The target is a bacterial gamma-butyrobetaine hydroxylase-like N-terminal domain-containing protein.

Target sequence: MSNNLSIKDFETMNEFILVSFSDNTESIISLEDLRKNCPCADCAGETDALGNVYKGPPKKLNDHSYQISGLQPVGYYGLRPFWRDGHSTGIFTIELLKELSD

Starting minibinder: SLYMKRQLQRVHAMIARYTQMLEAKFKRKVRRGELSGGAERRSAQLLVEIKALIAEFRAAIKNMTDETEAATVRLGEKIIHKVIELQRLLA

Modelled complex:
């Protein structure tokens, strides 16, 4: 079932990540799309109990913001990219990775 | 390097499997009449190009040297750009 899915393998390229899952499907995602859709509180905002989303000021992104220095698994269900601008607070779940690769 | 070669072999395998899935999706959409004539023609062209490039990529990985490593990586990226274009046409 979907809640038993795990990340089987992942690789990085200059402009892309590639992820394979335990159901023998793959996601291929550009680093631009990955960074633009970072789910962390700083990038996506925080949602309160009433459903209101609170975001801080827009981030100033540069070329290093779309360059990856590392990609770390989080348990069996997520990936944490380390960006060259120092950002590393986003954890991409399998569900989000699949959504981003359509 | 041996490390890079192993990585590119995994990349090749993932690209090949993803392309097979996209080809199956393309065939379903053609049978169902779900693509414009332009999208159908471009998708068919992309599949021919991607398959040829995947074969070239496999050969480039097998024969990779330190001097050809950067070009082999660029070939992989070229394939992925075309795969993403195909994915978007079939979305």
């Amino acid at each position: 079932m979907s809640n038993n899915l795990s990340i089987k393998d992942f690789e990085t390229m200059n402009e892309f990540i590639l992820v394979s899952f335990s159901d023998n499907t793959e996601s291929i995602i550009s680093l631009e799309d990955l960074r633009k859709n970072c789910p962390c509180a700083d990038c996506a905002g925080e949602t309160d109990a009433l459903g209101n989303v609170y975001k801080g000021p827009p981030k100033k992104l540069n070329d290093h913001s779309y360059q990856i220095s590392g990609l770390q698994p989080v348990g069996y269900y997520g990936l944490r990219p380390f960006w060259r601008d120092g950002h590393s607070t986003g954890i991409f779940t399998i569900e989000l990775l699949k959504e981003l690769s359509d | 390097s041996l490390y890079m070669k192993r990585q590119l072999q995994r990349v090749h395998a993932m690209i090949a499997r993803y392309t097979q899935m996209l080809e199956a999706k393309f065939k379903r959409k053609v049978r169902r009449g779900e693509l414009s004539g332009g999208a159908e023609r471009r998708s068919a062209q992309l599949l021919v190009e991607i398959k040829a490039l995947i074969a070239e990529f496999r050969a480039a990985i097998k024969n990779m040297t330190d001097e050809t490593e950067a070009a082999t990586v660029r070939l992989g990226e070229k394939i992925i750009h075309k795969v993403i274009e195909l994915q978007r046409l079939l979305a």

All structures and binding effects described here are computed predictions, and none has been measured.

## Trial 1: position 87

The binder mutation p.Gln87Trp, in helix 3, is predicted to be helpful. Gln87 hydrogen-bonds to the backbone of target Ser101. Tryptophan keeps that bond and also lies against target Ser101 and Asp102, so the gain probably comes from covering more of the target's C-terminus. This variant becomes the parent sequence, the running best on which further mutations are made and judged.

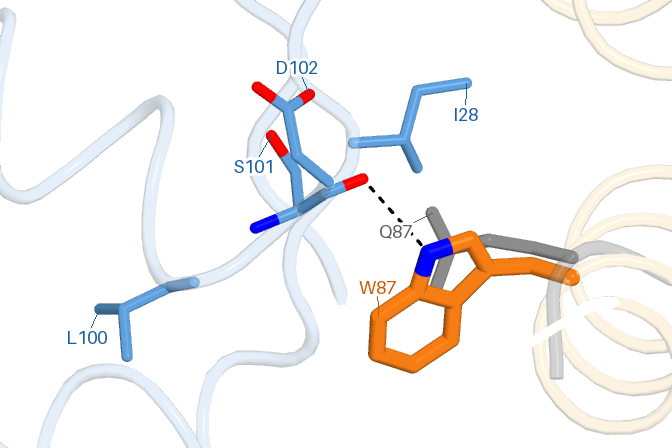
Close-up of p.Gln87Trp, with the old side chain gray, the new one orange, and target Ile28, Leu100, Ser101 and Asp102 blue. Only one of the repeated predictions is pictured each time, with dashes for its possible hydrogen bonds; some don't hold up in repeat predictions, and the text doesn't count them.

## Trial 2: position 10

With p.Arg10Val, in helix 1, the design ranks far worse. Arg10 rests against target Glu11 and forms a salt bridge with it. The variant cannot be placed reliably on the target, but a short, branched valine plausibly fails to reach this acidic surface, and it is a poorer helix former too. Arg10 stays.

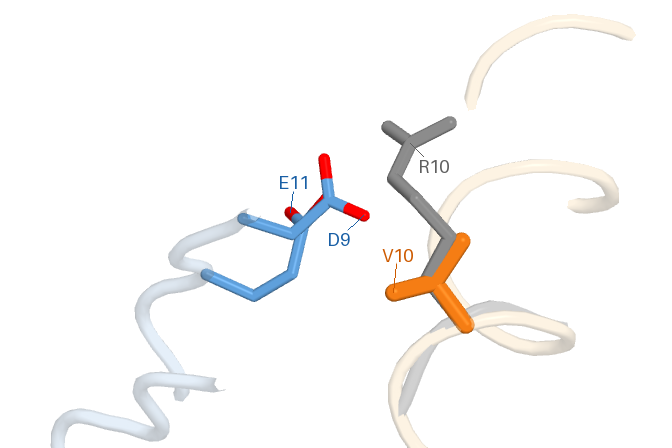
The p.Arg10Val variant laid onto the parent's pose, beside target Asp9 and Glu11.

## Trial 3: position 14

The p.Met14Arg variant is expected to be a much weaker binder and is dropped. From helix 1, Met14 stretches across target strand residues Asp9, Phe10, Leu18, Val19, Ser20 and Glu26. Arginine yields no trustworthy model of the complex, perhaps because burying a charge beside target Leu18 costs more than the nearby acids repay.

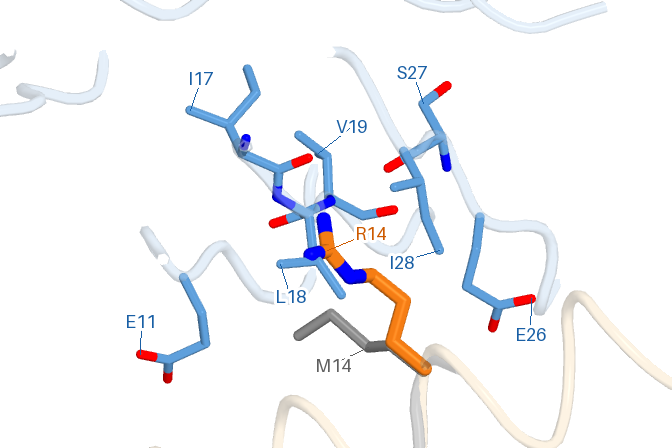
The p.Met14Arg variant superposed on the parent's pose, near target Leu18, Val19, Glu26 and Ile28.

## Trial 4: position 18

Also in helix 1, p.Tyr18His is predicted to be very harmful. Tyr18 contacts target Glu26 and Ile28 and hydrogen-bonds to the Ser101 backbone. Histidine still meets Glu26 and Ile28 but bonds to target Asp102 instead, and binder Trp87 loses its own hold on Ser101. The shorter side chain seems to undo the anchoring there, and new contacts from binder Glu77 do not compensate. Tyr18 is kept.

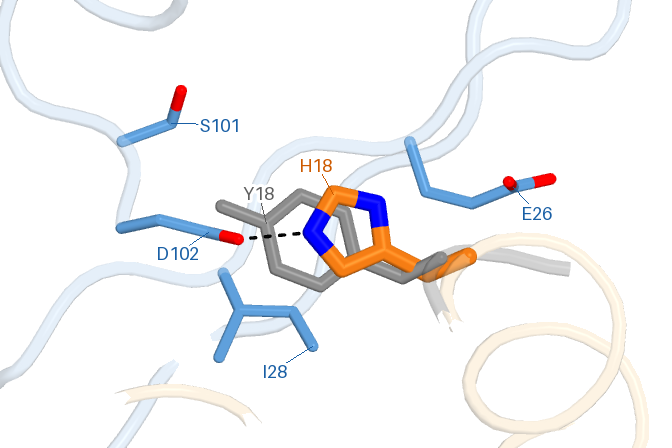
Close-up of p.Tyr18His with target Glu26, Ile28, Ser101 and Asp102.

## Trial 5: position 14

The mutation p.Met14Ile ranks worse and is set aside. Isoleucine retains target Leu18, Ser20 and Glu26 and adds Ile28, but gives up Asp9, Phe10 and Val19. Binder His81 also loses its hydrogen bond to target Glu15. A branched hydrophobe apparently fits, though with less reach along the strands than methionine.

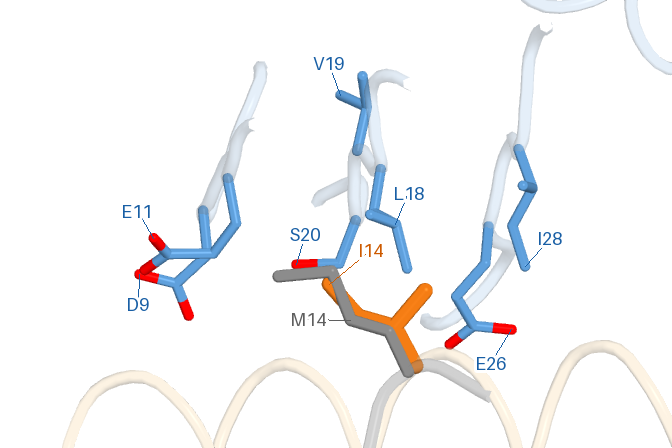
Close-up of p.Met14Ile among target Asp9, Leu18, Val19, Ser20, Glu26 and Ile28.

## Trial 6: position 14

A much weaker binder is expected from p.Met14Tyr. Methionine's broad contact around target Leu18 gives way to a complex too uncertain to interpret. A rigid ring may simply be too bulky where a flexible chain can follow the surface. The parent sequence is unchanged.

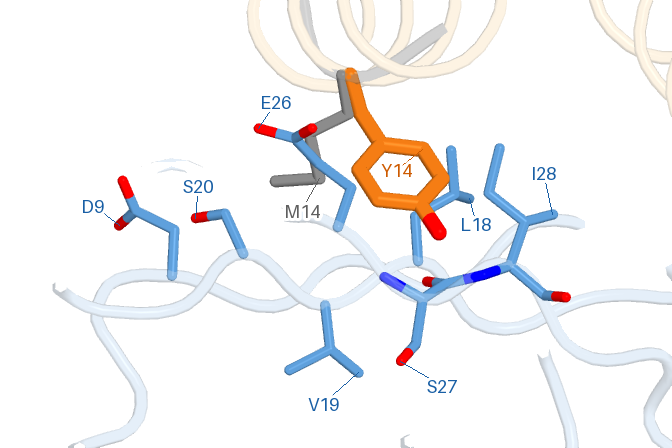
The p.Met14Tyr variant laid onto the parent's pose, with target Leu18, Ser20, Glu26 and Ile28.

## Trial 7: positions 8 and 17

Together, p.Leu8Phe and p.Arg17Tyr in helix 1 rank far worse, and neither is kept. In the parent sequence, Leu8 touches target Met13 and Arg17 forms a salt bridge with target Glu26. The variant has no dependable binding geometry. Losing the charge pair or crowding Met13 could each be responsible, and this trial cannot separate them.

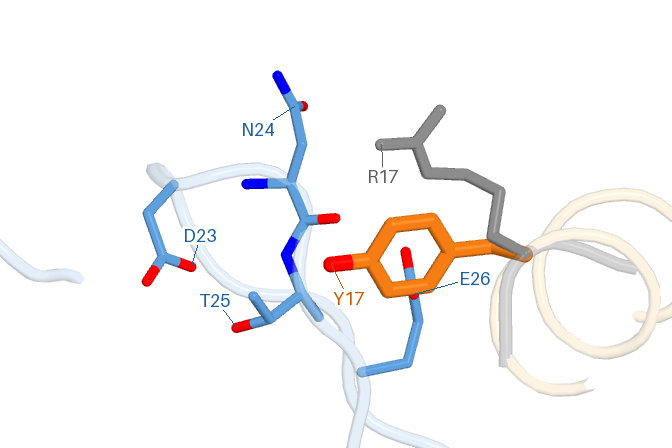
The p.Arg17Tyr mutation, with the variant laid onto the parent's pose, near target Asp23, Asn24, Thr25 and Glu26.

## Trial 8: positions 80 and 87

Combining p.Ile80Met and p.Trp87Thr in helix 3 is predicted to be very harmful. Met80 keeps isoleucine's contacts with target Met13, Phe16 and Leu18 and adds Ile28. Thr87, however, only grazes target Ser101 and Asp102, without tryptophan's backbone hydrogen bond. Trial 1 makes that loss the likelier cause, although neither mutation is isolated here. Both are discarded.

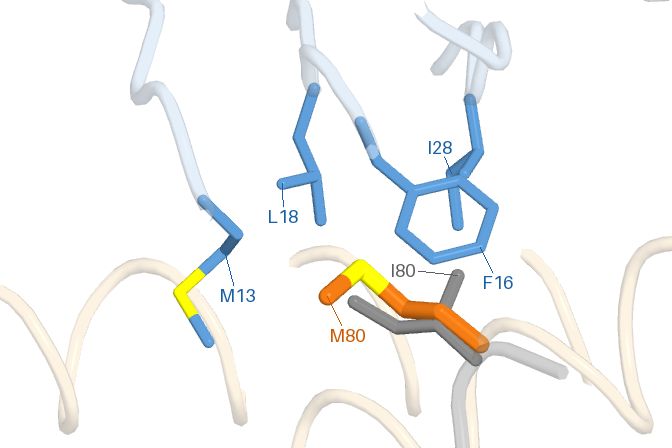
Close-up of p.Ile80Met with target Met13, Phe16, Leu18 and Ile28.

## Trial 9: position 73

The helix 3 variant p.Val73Tyr is expected to be a stronger binder. Valine scarcely reaches target Met13, whereas tyrosine lies against it and hydrogen-bonds to the backbone of Asn14 in the adjoining loop. Elsewhere, binder Tyr18 settles against target Ser101, and binder His81 loses its bond to target Glu15. The added reach plausibly helps, and Tyr73 joins the parent sequence.

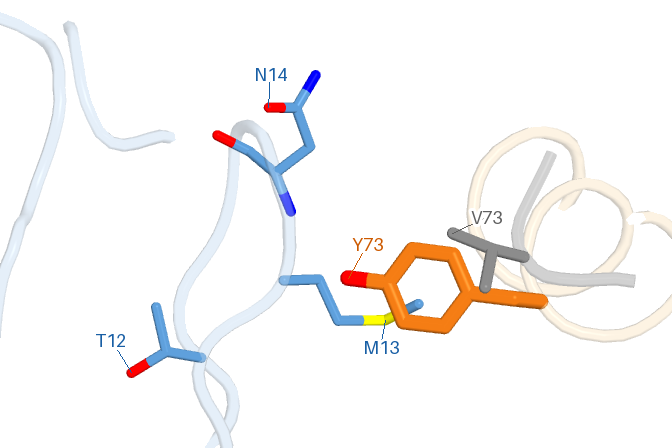
Close-up of p.Val73Tyr beside target Thr12, Met13 and Asn14.

## Trial 10: positions 81 and 84

The pair p.His81Leu and p.Ile84His ranks about the same as the parent sequence and is not adopted. Both helix 3 positions still touch target Phe16. Position 84 loses target Ile28, while binder Glu77 gains contact with target Met13 and Asn14. Phe16 seems to accept varied neighbors, though the mutations could also be offsetting each other.

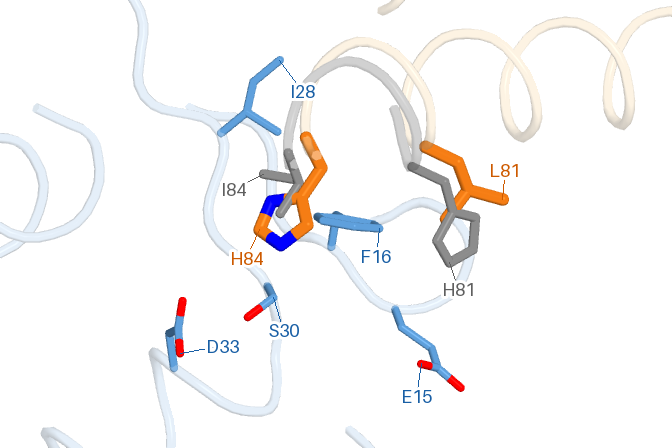
Close-up of p.His81Leu and p.Ile84His with target Glu15, Phe16, Ile28, Ser30 and Asp33.

## Trial 11: positions 7 and 81

Introducing p.Gln7Leu with p.His81Trp is predicted to be harmless, but brings no gain. In helix 1, Leu7 stays against target Glu11 without glutamine's hydrogen bond. Trp81 covers target Glu15 as well as Phe16, while binder Ile84 loses touch with target Ile28. Small gains and losses may cancel, and neither mutation is carried forward.

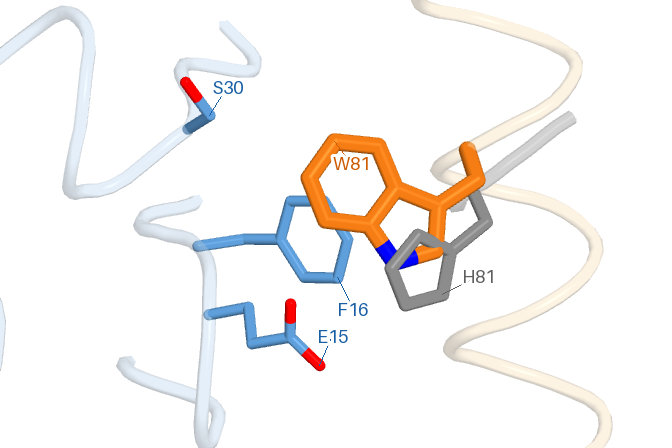
Close-up of p.His81Trp near target Glu15, Phe16 and Ser30.

## Trial 12: positions 7 and 80

With p.Gln7Lys and p.Ile80Leu, the design ranks better. Lys7 replaces a hydrogen bond to target Glu11 with a salt bridge and also bonds to the Thr12 backbone. Where Ile80 meets target Phe16 and Leu18, Leu80 reaches Met13 and Ile28 as well, and binder Leu8 gains contact with Met13. Charge pairing and fuller hydrophobic packing are both reasonable explanations, so the credit belongs to the pair. Both enter the parent sequence.

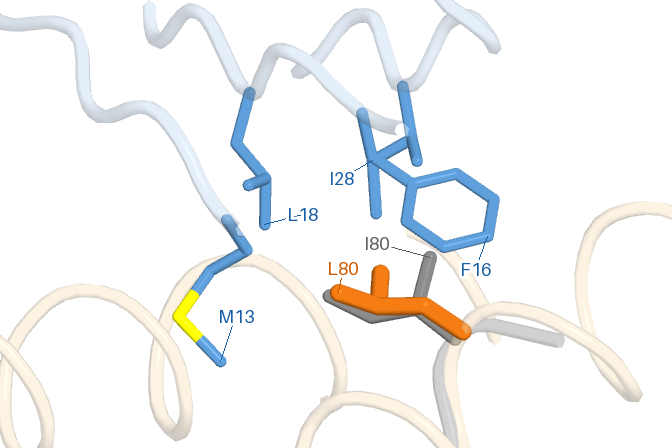
Close-up of p.Ile80Leu among target Met13, Phe16, Leu18 and Ile28.

## Trial 13: position 77

In helix 3, p.Glu77Arg is predicted to be harmful. Glu77 hydrogen-bonds to target Asn14. Arginine still touches Asn14 but trades that bond for a salt bridge with target Glu15, while the bridge from binder Arg88 to target Asp33 disappears. An attractive local charge pair may therefore come at a cost farther along the helix. Glu77 stays.

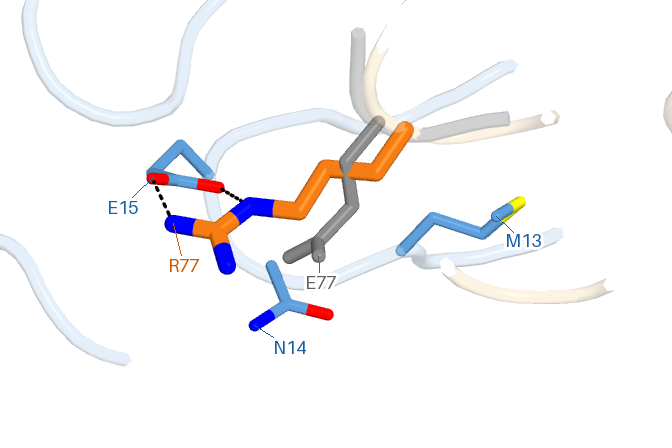
Close-up of p.Glu77Arg beside target Met13, Asn14 and Glu15.

## Trial 14: position 18

The p.Tyr18Gln variant is expected to be a weaker binder and is dropped. Of tyrosine's target partners, Glu26, Ile28 and Ser101, glutamine retains only Ile28. Binder Met14 also loses target Glu11 and Val19. As with histidine, the side chain apparently cannot both cover the strand and reach the Ser101 backbone.

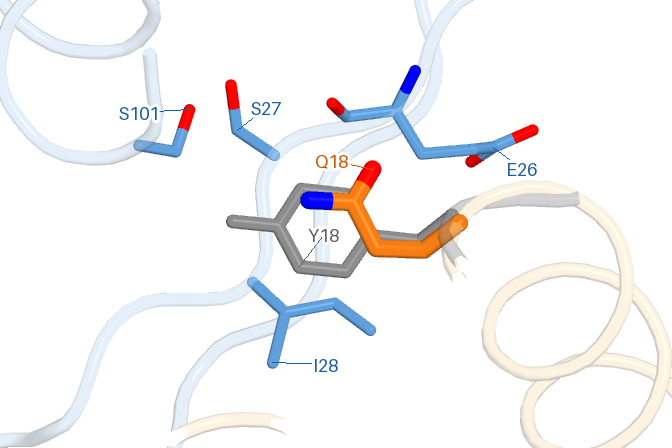
Close-up of p.Tyr18Gln with target Glu26, Ser27, Ile28 and Ser101.

## Trial 15: position 14

On the current parent sequence, p.Met14Ile leaves the ranking essentially unchanged. Isoleucine again contacts target Leu18, Ser20, Glu26 and Ile28, this time giving up Glu11 and Val19. The same mutation ranks worse in trial 5, so its cost seems to depend on the rest of the interface; isoleucine's own contacts do not explain the difference. Met14 is retained.

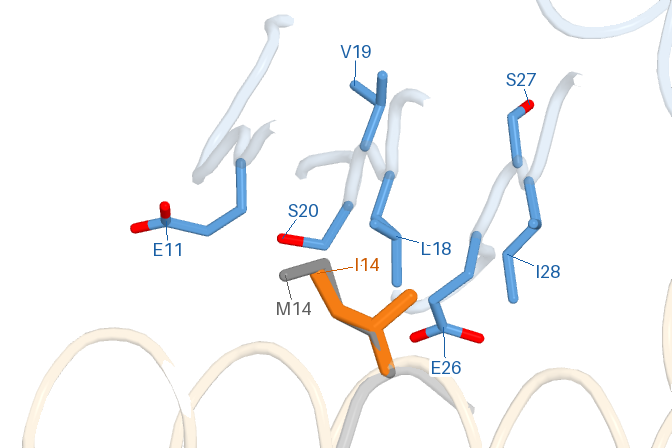
Close-up of p.Met14Ile among target Glu11, Leu18, Val19, Ser20, Glu26 and Ile28.

## Trial 16: position 84

The mutation p.Ile84Lys is predicted to be harmless, with no real benefit. Lysine preserves the contacts with target Phe16 and Ile28 and adds a hydrogen bond to the Ile28 backbone, while binder Tyr18 sits less closely against target Ser101. Lysine's aliphatic stem probably stands in for isoleucine. The parent sequence keeps Ile84.

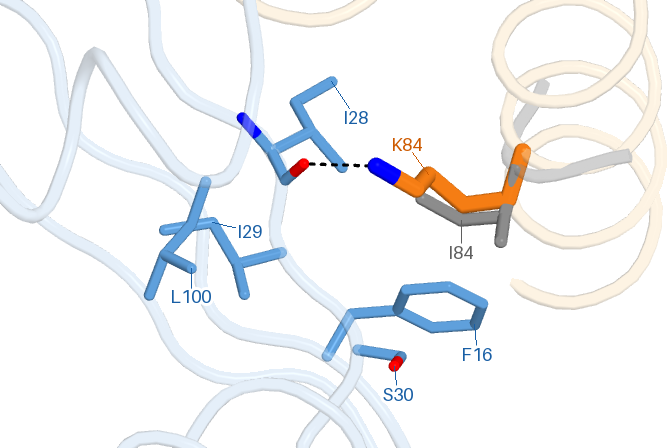
Close-up of p.Ile84Lys with target Phe16, Ile28, Ile29, Ser30 and Leu100.

## Trial 17: positions 11 and 80

A weaker binder is expected when p.Val11Leu accompanies p.Leu80Pro. In helix 1, Leu11 adds target Leu18 to valine's contacts with Glu11 and Met13. Pro80 keeps only target Phe16, leaving Met13, Leu18 and Ile28. Proline's short reach and tendency to distort helices make it the natural suspect, but it is not tested alone. Neither mutation is kept.

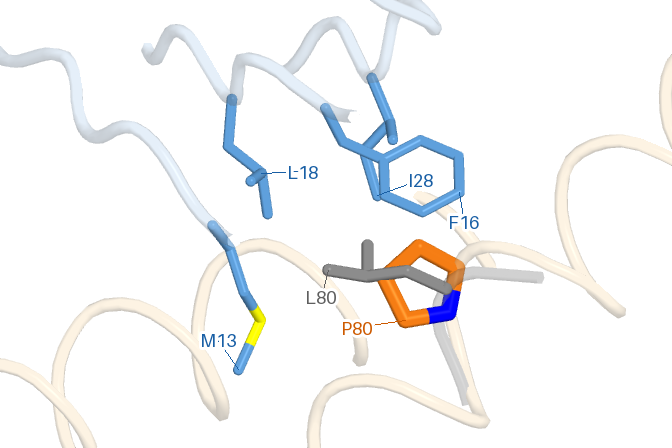
Close-up of p.Leu80Pro with target Met13, Phe16, Leu18 and Ile28.

## Trial 18: position 73

The p.Tyr73Gln variant ranks about level with the parent sequence. Glutamine only brushes target Met13 and lacks tyrosine's bond to the Asn14 backbone. Binder Lys7 also loses its salt bridge to target Glu11, and binder Glu77 its bond to Asn14. The contacts do not explain why this costs so little, and they caution against treating the ring as essential. Tyr73 remains.

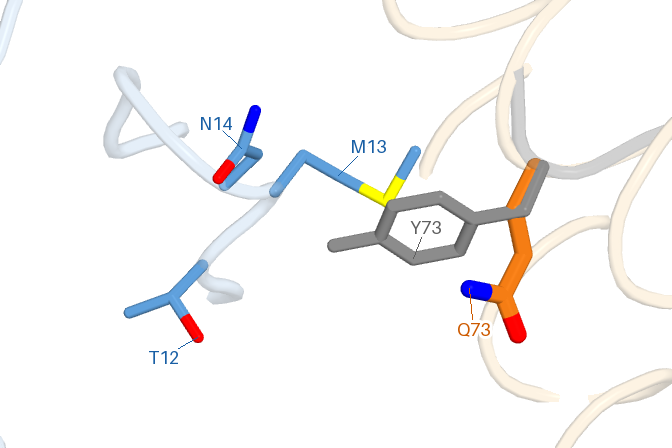
Close-up of p.Tyr73Gln beside target Thr12, Met13 and Asn14.

## Trial 19: position 10

Little change in binding is predicted for p.Arg10Met. Arginine's salt bridges to target Asp9 and Glu11 become uncharged contacts with the same residues, and binder Lys7 loses its bridge to Glu11. Set beside valine in trial 2, this suggests that length matters more than charge here, although the parent sequences differ. Arg10 is kept.

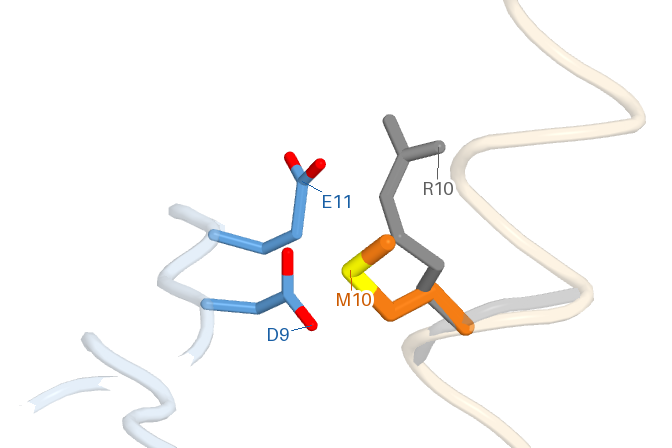
Close-up of p.Arg10Met with target Asp9 and Glu11.

## The final design

The best design is the one from trial 12, carrying p.Gln7Lys, p.Val73Tyr, p.Ile80Leu and p.Gln87Trp. It ranks far better than the start, and its interface is predicted with confidence.

Final sequence: SLYMKRKLQRVHAMIARYTQMLEAKFKRKVRRGELSGGAERRSAQLLVEIKALIAEFRAAIKNMTDETEAATYRLGEKILHKVIELWRLLA

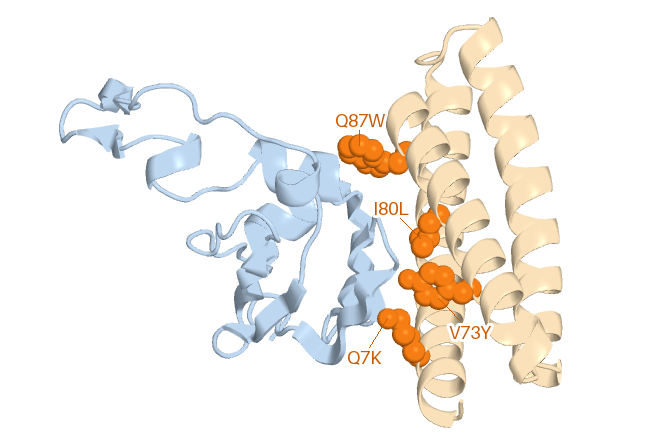
The whole final complex, with the target pale blue, the binder pale orange, and side chains that differ from the start as orange spheres.

## What this target wants from a binder

The predictions favor aliphatic side chains over the target's hydrophobic strand residues Met13, Phe16, Leu18 and Ile28. Binder positions 14 and 80 carry this center. Methionine suits 14, with isoleucine tolerated in one background, and leucine suits 80, though it is favored only as a pair with Lys7.

At the target's C-terminus, they favor large aromatics that can hydrogen-bond to the Ser101 backbone, namely binder Tyr18 and Trp87. Facing target Asp9, Glu11 and Glu26, the best design has long, basic side chains at 7, 10 and 17, although methionine also serves at 10. Near target Asn14, tyrosine at 73 outranks valine, but glutamine does about as well as tyrosine in a later background. Binder positions 81 and 84 appear permissive, with every variant tried still touching target Phe16.

In the binder, the predictions argue against valine at 10, arginine or tyrosine at 14, smaller polar residues at 18, and arginine at 77. On the weaker evidence of paired mutations, they also disfavor aromatics at 8 and 17 together, proline at 80, and a small side chain at 87.